# Shaping a nanobody against a Streptomyces carrier domain-containing protein

The starting design is a nanobody that rests its three CDR loops and part of its framework on a mostly helical face of the target, a Streptomyces carrier domain-containing protein.

Target sequence: MQKNAGAEATTLPWLQTTVREVLQLAESEEVAARTLRELAATSLQTVGVQYRILRESAVQVEMSELIGDTTVAELAALIDGRRQSAA

Starting nanobody: QLQLVETGGGLVKPGGSLRLSCVVSGFSVDLPFMAWVRQAPGKELEWVSSIYWDYGATYYEDSVKGRFTISTDNAKNTLYLQMSSLKPEDTAVYYCARFDFSEHHFLFIHWGQGTQVTVSS

A model of the two together, with the target as the first chain:
Amino acid sequence: MQKNAGAEATTLPWLQTTVREVLQLAESEEVAARTLRELAATSLQTVGVQYRILRESAVQVEMSELIGDTTVAELAALIDGRRQSAA
Amino acid sequence: QLQLVETGGGLVKPGGSLRLSCVVSGFSVDLPFMAWVRQAPGKELEWVSSIYWDYGATYYEDSVKGRFTISTDNAKNTLYLQMSSLKPEDTAVYYCARFDFSEHHFLFIHWGQGTQVTVSS
């Protein structure tokens, strides 16, 4: 696997787990290609995801970025990009 | 036990202002992520604003940006919501909430009893 973000900066695996946990989805649920809206996240669950992202990555994301058309995979890429810019 | 007590609600005319307070007490004083959530009559719960207490990062639902300000006072373990330019659609019960996660990582929200805000001519 091409290492372009490092293991600790590899956000997608933990973000998928986090989304499954906050939304109480099965561990096997495919989430990466989905938006939080497509996964039927409530507004409070979406805030819960925002909280986990801040706590776990120290990266701030706006609710508009979580509510919109951004997939979980795209959110992970956004987080990785912001982490590198903040370094 | 963690307790959240909201005060400061009331009746106000459109364009008016109110400041809500939420005093936090109990055996856990860690307040990492707090929010204001409201419920209008017959509507679902709606997130209004949140603050990550340690970073001071604040977040607002689009319809309240520029009108509401969330803040904290660590010395008093108190969360505030300063509301200005109030509109009839802001009428709701406002809840103070602490977002937390169980040992199994499920979202768990601690709630206050709520305080009524009514914006009416």

Every complex here is modelled, and every binding outcome is predicted from those models rather than measured. Numbering runs sequentially along each chain, not by an antibody scheme.

The binder's Val37, Leu45, Ile109 and Trp111 gather around target Leu44, and its Trp47 lies against target Val47 and Met63. Binder Phe33, Tyr52, Phe99 and Phe101 all meet target Tyr51. Each candidate makes changes to the parent, the best binder so far.

## Candidate 1

Q: Binder Phe101 rests against target Val22, Gly48, Tyr51 and Arg52; binder Glu103 has no lasting contact, and Phe106 meets target Gln24. Would Phe101Asp + Glu103Pro + Phe106Gly be preferred over the parent?

A: No, the parent is predicted to bind better. Binder Asp101 hydrogen-bonds to target Tyr51 and pairs with target Arg55, but Gly106 only grazes the surface, and binder Val37 and Leu45 leave target Leu44. In this setting, the polar gains may not repay the lost packing.

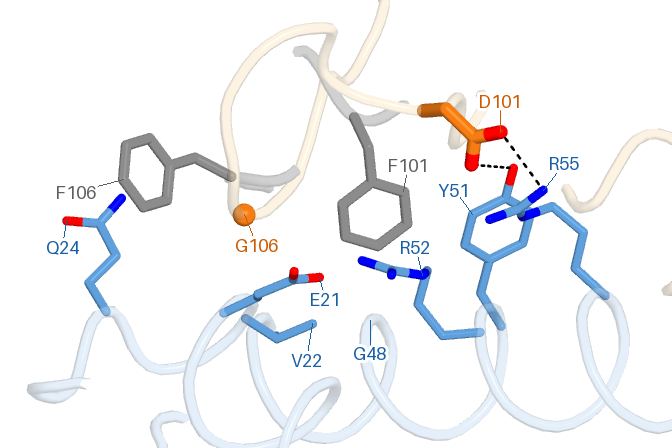
Phe101Asp and Phe106Gly near target Gln24, Tyr51 and Arg55, with old side chains gray, new ones orange and target residues blue. Dashes in these pictures mark polar contacts in a single prediction; the description keeps to bonds found in a majority of the models.

## Candidate 2

Q: Binder Leu31 makes no stable contact, Pro32 brushes target Tyr51, and binder Tyr52 lies on target Tyr51 and Leu54. Is predicted binding worse or better with Leu31Asp + Pro32Tyr + Tyr52Asp?

A: Better, and this becomes the parent. Binder Asp52 still touches target Leu54 and forms a salt bridge with target Arg55. That arginine also hydrogen-bonds with the binder's Asp31 backbone and unchanged Tyr55. Engaging it probably drives the gain, though no single change can be credited.

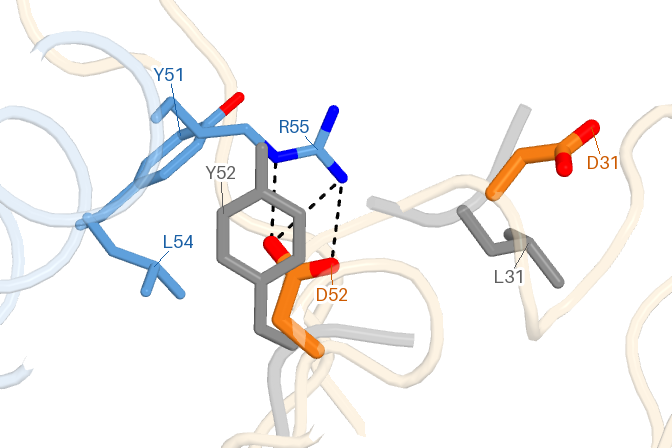
Tyr52Asp and Leu31Asp beside target Tyr51, Leu54 and Arg55.

## Candidate 3

Q: Binder Asp100 skims target Tyr51, which binder Phe101 presses against, and binder Leu107 grazes target Leu44, Gln45 and Gly48. Does Asp100Ile + Phe101Glu + Leu107Thr favour binding or disfavour it?

A: The prediction strongly disfavours it. The model finds no reliable placement for this binder, so contacts cannot explain the drop.

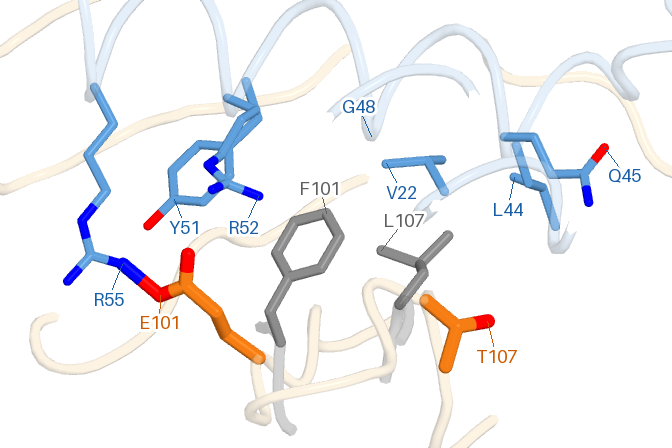
Phe101Glu and Leu107Thr with target Leu44, Gly48, Tyr51 and Arg52.

## Candidate 4

Q: Binder Tyr32 brushes target Arg55, while binder Phe33 covers target Val47 and Tyr51, the latter grazed by binder Asp100. Does Tyr32Ala + Phe33Leu + Asp100Lys weaken binding?

A: Yes, it is predicted to. Binder Leu33 holds target Tyr51 and adds a backbone hydrogen bond, but no longer covers target Val47. Binder Trp47 loses its backbone bond to target Ser43. Thinner packing may be responsible, as may adding positive charge opposite an arginine-bearing helix.

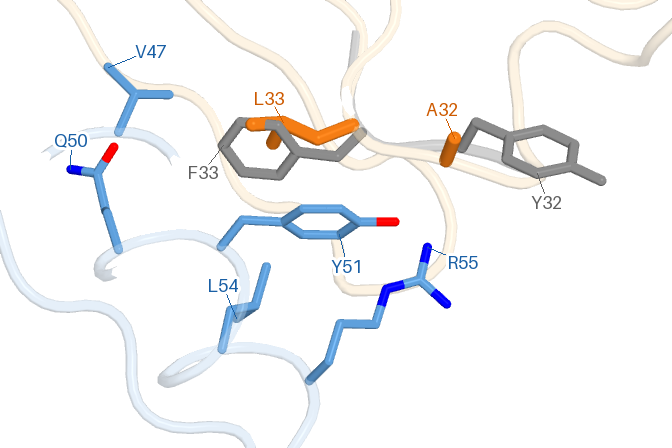
Phe33Leu and Tyr32Ala near target Val47, Tyr51 and Arg55.

## Candidate 5

Q: Binder Tyr59 leans on target Gln50, while binder Tyr32 and Leu107 lightly touch target Arg55 and the Leu44 region, respectively. Would Tyr32Ile + Tyr59Arg + Leu107Phe be preferred over the parent?

A: No, the parent is predicted to bind far better. No dependable complex emerges, which leaves the cause open.

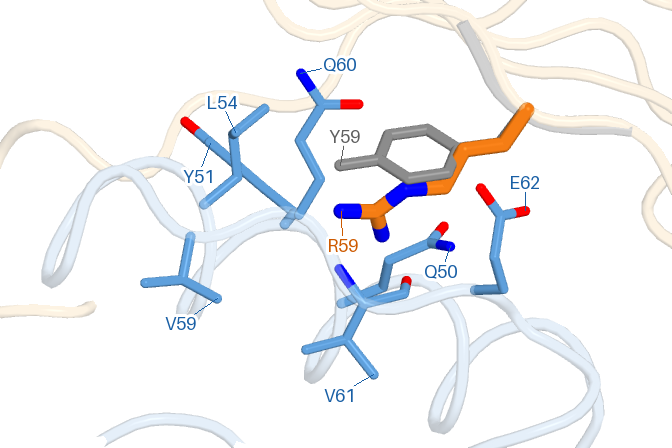
Tyr59Arg, laid onto the parent's pose, near target Gln50, Gln60 and Glu62.

## Candidate 6

Q: Binder Gly56 skims target Gln60; binder Phe101 spans target Val22, Gly48, Tyr51 and Arg52; binder His105 meets target Glu21. Is predicted binding worse or better with Gly56Asp + Phe101Asp + His105Gly?

A: Better, and all three changes carry forward. Binder Asp101 hydrogen-bonds to target Tyr51 and forms a salt bridge with target Arg52. Backbone hydrogen bonds link binder Gly105 to that arginine and binder Asp56 to target Gln60. Binder Asp54 also pairs with target Arg55.

Phe101Asp was part of the weaker candidate 1, where it paired with target Arg55 instead. Its value may depend on its neighbours, since here each arginine gets its own acidic partners.

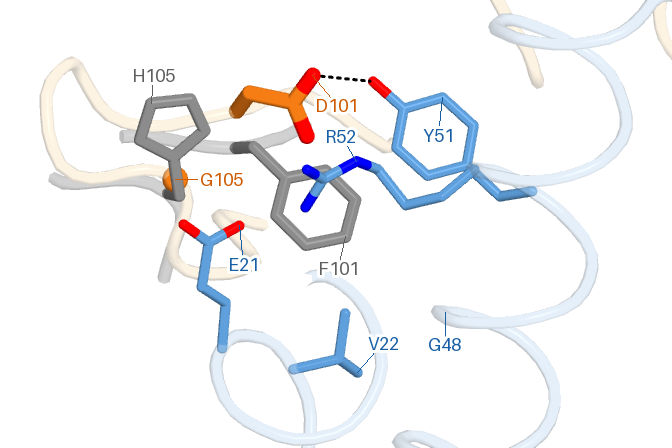
Phe101Asp and His105Gly beside target Glu21, Tyr51 and Arg52.

## Candidate 7

Q: Binder Tyr32 just reaches target Arg55, and binder Gly105 bonds through its backbone to target Arg52. Does Tyr32Ile + Gly105Met favour binding or disfavour it?

A: It disfavours predicted binding by a wide margin. Neither new residue keeps hold of the target, and binder Asp31 loses its bond to target Arg55. Glycine may allow a close backbone approach that methionine cannot.

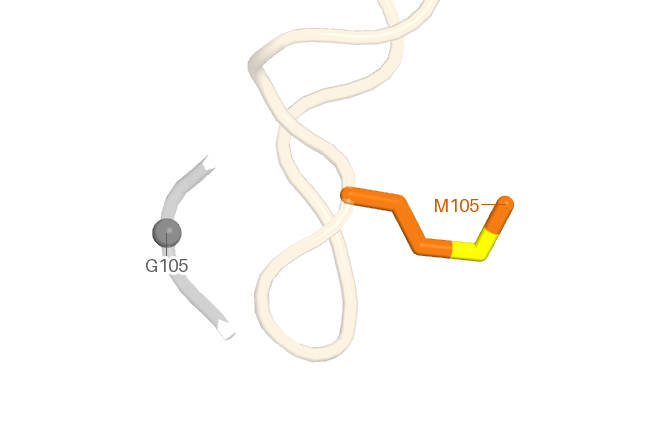
Gly105Met, with the parent laid onto the new pose and no target residue near enough to draw.

## Candidate 8

Q: Binder Asp52 pairs with target Arg55, binder Ala57 sits on target Leu54 and Gln60, and binder Gly105 bonds to target Arg52. Does Asp52Ser + Ala57Leu + Gly105His weaken binding?

A: Yes, greatly, in the prediction. Binder Leu57 keeps the same partners, but Ser52 cannot form a salt bridge, and His105 trades target Arg52 for Glu21. Binder Asp31 and Asp54 also release target Arg55. Although binder Asp101 picks up that arginine, this seems a poor substitute for the lost network.

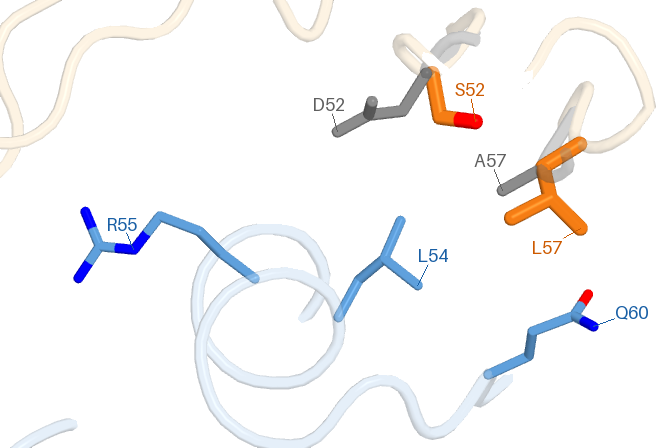
Ala57Leu and Asp52Ser near target Leu54, Arg55 and Gln60.

## Candidate 9

Q: Binder Asp31 has a backbone hydrogen bond to target Arg55, and binder Asp100 grazes target Tyr51. Would Asp31Ile + Asp100Leu be preferred over the parent?

A: No, the parent is expected to bind far better. Neither hydrophobic replacement finds a steady partner, and binder Tyr55 loses hydrogen bonds to target Arg55 and Gln60. Removing two acids may reduce attraction to the arginines or reshape the loops.

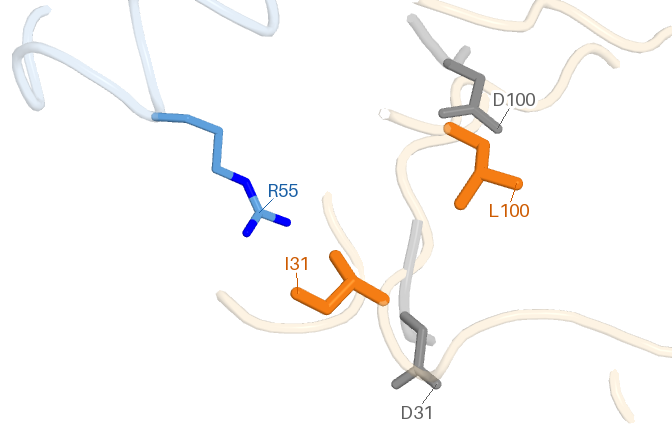
Asp31Ile and Asp100Leu with target Arg55, the parent laid onto the new pose.

## Candidate 10

Q: Binder Ser50 and Asp100 brush target Gln50 and Tyr51, respectively, and binder Gly105 bonds to target Arg52. Is predicted binding worse or better with Ser50Gly + Asp100Ser + Gly105Gln?

A: Much worse. The binder's position is too uncertain to read contacts from, though the result fits a preference for glycine at binder position 105.

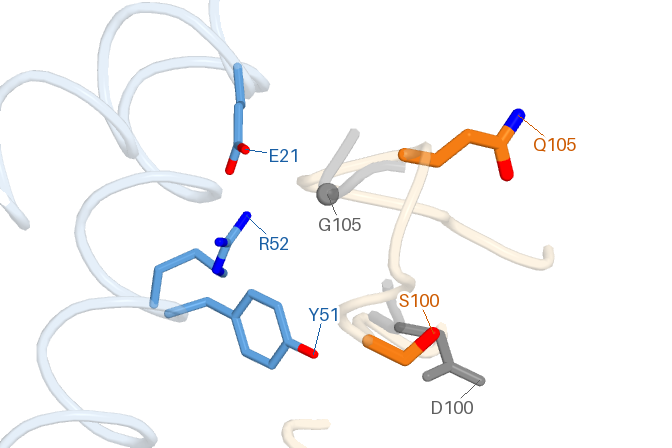
Gly105Gln and Asp100Ser, laid onto the parent's pose, near target Glu21, Tyr51 and Arg52.

## Candidate 11

Q: Binder Asp54 forms a salt bridge with target Arg55, and binder Phe106 rests on target Glu21. Does Asp54Glu + Phe106Gly favour binding or disfavour it?

A: It favours predicted binding, and this becomes the parent. Binder Glu54 preserves the salt bridge, while Gly106 adds a backbone hydrogen bond to target Arg52. A second glycine plausibly helps the loop fit around that arginine, though the longer acid may contribute. In candidate 1, without Gly105 beside it, Gly106 makes no such bond.

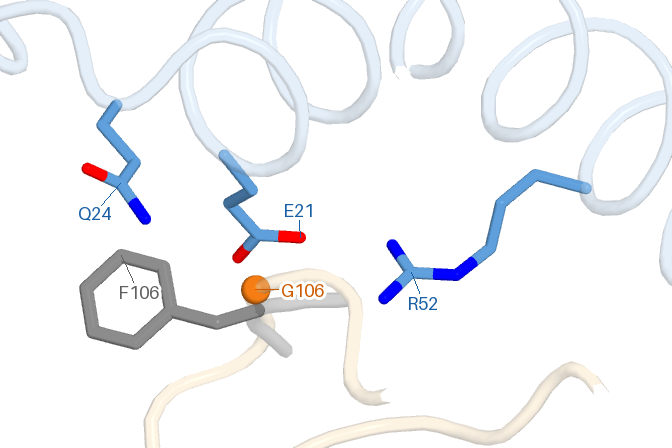
Phe106Gly beside target Glu21, Gln24 and Arg52.

## Candidate 12

Q: Binder Tyr55 contacts target Leu54, Arg55, Ala58 and Gln60; binder Ala57 meets target Leu54 and Gln60; binder Phe99 covers target Val47, Gly48 and Tyr51. Does Tyr55Asp + Ala57Tyr + Phe99Ala weaken binding?

A: Yes, predicted binding falls sharply. Binder Asp55 merely grazes target Gln60, binder Tyr57 keeps only that glutamine, and binder Ala99 keeps only target Tyr51. The salt bridges from binder Asp52 and Glu54 disappear. The two lost rings probably supply packing that extra negative charge cannot replace.

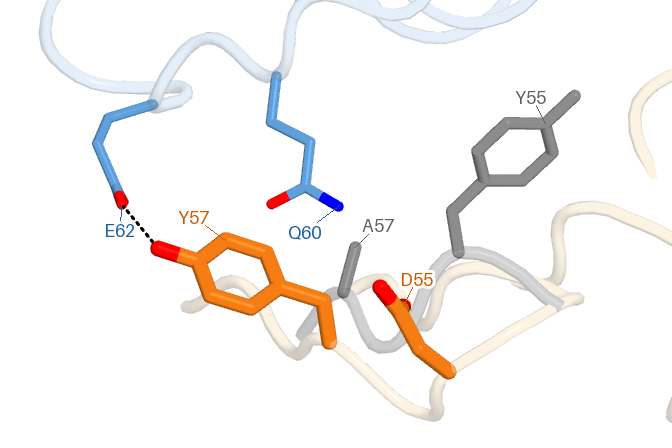
Tyr55Asp and Ala57Tyr near target Gln60 and Glu62, the parent laid onto the new pose.

## Candidate 13

Q: Binder Phe33 covers target Val47, Tyr51 and Leu54, while binder Ala57 and Tyr59 together span target Gln50, Leu54 and Gln60. Would Phe33Met + Ala57Lys + Tyr59Arg be preferred over the parent?

A: No, the parent's predicted binding is far stronger. No trustworthy arrangement is found, so blaming the lost rings or the added positive charges is conjecture.

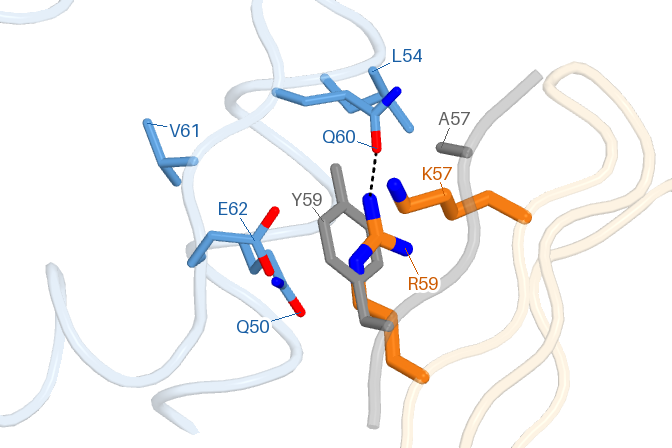
Tyr59Arg and Ala57Lys with target Gln50, Leu54 and Gln60.

## Candidate 14

Q: Binder Asp30 has no lasting contact. Binder Asp101 engages target Tyr51 and Arg52, and binder Gly106 bonds to the same arginine. Is predicted binding worse or better with Asp30Ser + Asp101Phe + Gly106Phe?

A: Worse. Both phenylalanines regain their starting contacts, but the salt bridge and hydrogen bonds from these positions vanish. Around target Arg52, polar partners appear to serve better than aromatic bulk in this parent.

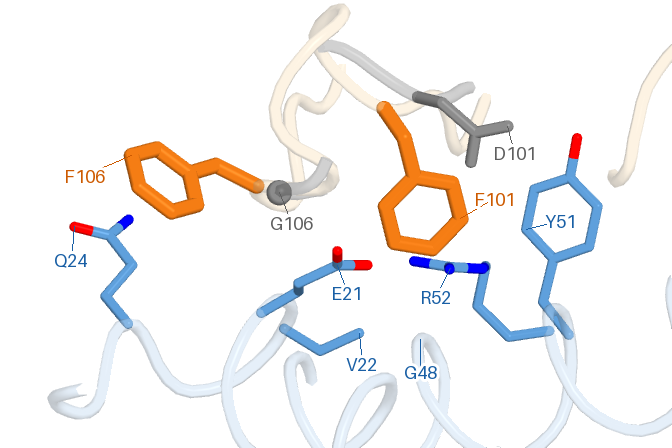
Asp101Phe and Gly106Phe near target Val22, Gln24, Tyr51 and Arg52.

## Candidate 15

Q: Binder Tyr32 skims target Arg55, and binder Tyr59 lies against target Gln50 and Gln60. Does Tyr32Trp + Tyr59Leu favour binding or disfavour it?

A: It heavily disfavours modelled binding. Binder Trp32 finds no steady partner, and Leu59 keeps only target Gln50. Binder Phe33 and Asp52 leave target Leu44's helical neighbour Leu54, while binder Phe108 gains target Leu44 and Val47. This suggests a shift into a less favourable seat.

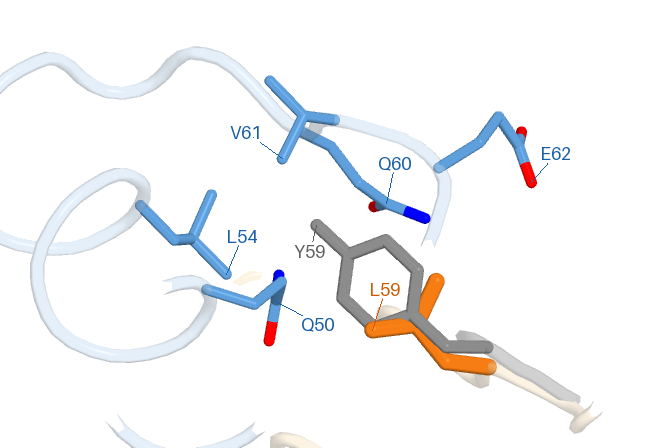
Tyr59Leu beside target Gln50, Leu54 and Gln60.

## Candidate 16

Q: Binder Ser50 brushes target Val47, binder Ala57 meets target Leu54 and Gln60, and binder Asp101 engages target Tyr51 and Arg52. Does Ser50Asn + Ala57Leu + Asp101Asn weaken binding?

A: Yes, according to the prediction. Binder Asn50 gains a hydrogen bond to target Gln50, and binder Leu57 retains its partners. Binder Asn101 still bonds to target Tyr51 but, being neutral, loses the salt bridge to target Arg52. That charge probably matters, though it is not tested alone.

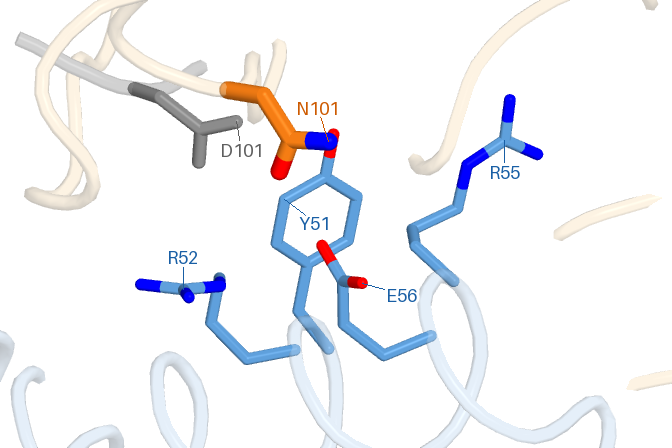
Asp101Asn near target Tyr51, Arg52 and Arg55.

## Candidate 17

Q: Binder Asp52 engages target Leu54 and Arg55, binder Tyr59 rests on target Gln50 and Gln60, and binder Ile109 grazes target Leu44. Would Asp52Ser + Tyr59Arg + Ile109Ser be preferred over the parent?

A: No, the parent is predicted to bind far better. Binder Arg59 keeps both glutamines and even hydrogen-bonds to target Gln60. However, target Arg55 loses its bonds to binder positions 31, 52 and 54, pairing with binder Asp101 instead. Candidate 8 shows the same pattern, suggesting that binder Asp52 anchors this network.

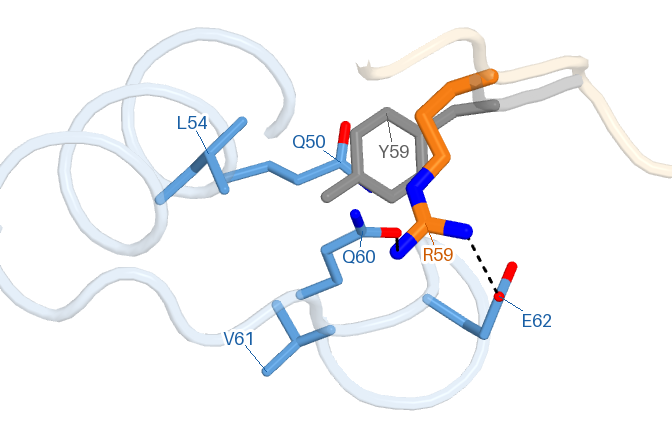
Tyr59Arg beside target Gln50, Gln60 and Glu62.

## What this target wants

The best design is candidate 11, predicted to bind far better than the start. It carries Leu31Asp + Pro32Tyr + Tyr52Asp + Asp54Glu + Gly56Asp + Phe101Asp + His105Gly + Phe106Gly.

Final nanobody: QLQLVETGGGLVKPGGSLRLSCVVSGFSVDDYFMAWVRQAPGKELEWVSSIDWEYDATYYEDSVKGRFTISTDNAKNTLYLQMSSLKPEDTAVYYCARFDDSEHGGLFIHWGQGTQVTVSS

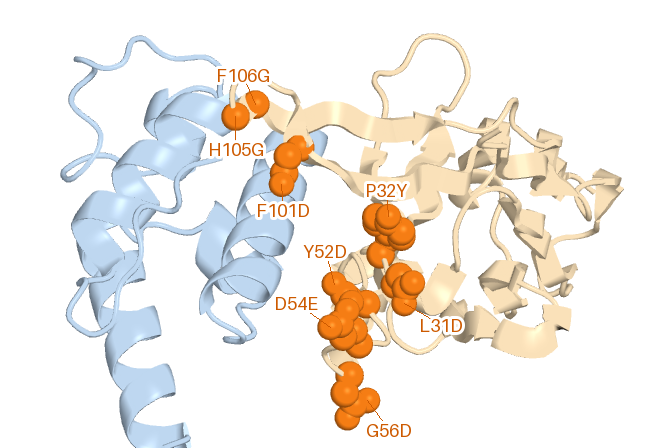
The final complex, with the target pale blue, the binder pale orange and side chains that differ from the start as orange spheres.

The predictions favour separate acidic partners for the target's two interface arginines. Target Arg55 takes acids at binder positions 52 and 54, plus a backbone bond from position 31. Target Arg52 takes binder Asp101 and the backbones of glycines 105 and 106.

They also favour keeping the surrounding packing. Binder Phe33 and Phe99 cover target Val47 and Tyr51, while binder Tyr55, a small Ala57 and Tyr59 line the stretch from target Gln50 to Gln60. Hydrophobic binder framework residues 37, 45, 47 and 111, never varied here, cover target Leu44, Val47 and Met63.

Because changes always come in groups, advice on single positions is inference. The predictions argue against neutralising the binder's salt-bridging acids, enlarging its paired glycines, removing its rings at 33, 55, 59 or 99, or adding positive charge to this face. Every candidate replacing binder Tyr32 or Asp100 also fares worse, which their slight contacts do not explain, so the predictions favour keeping both.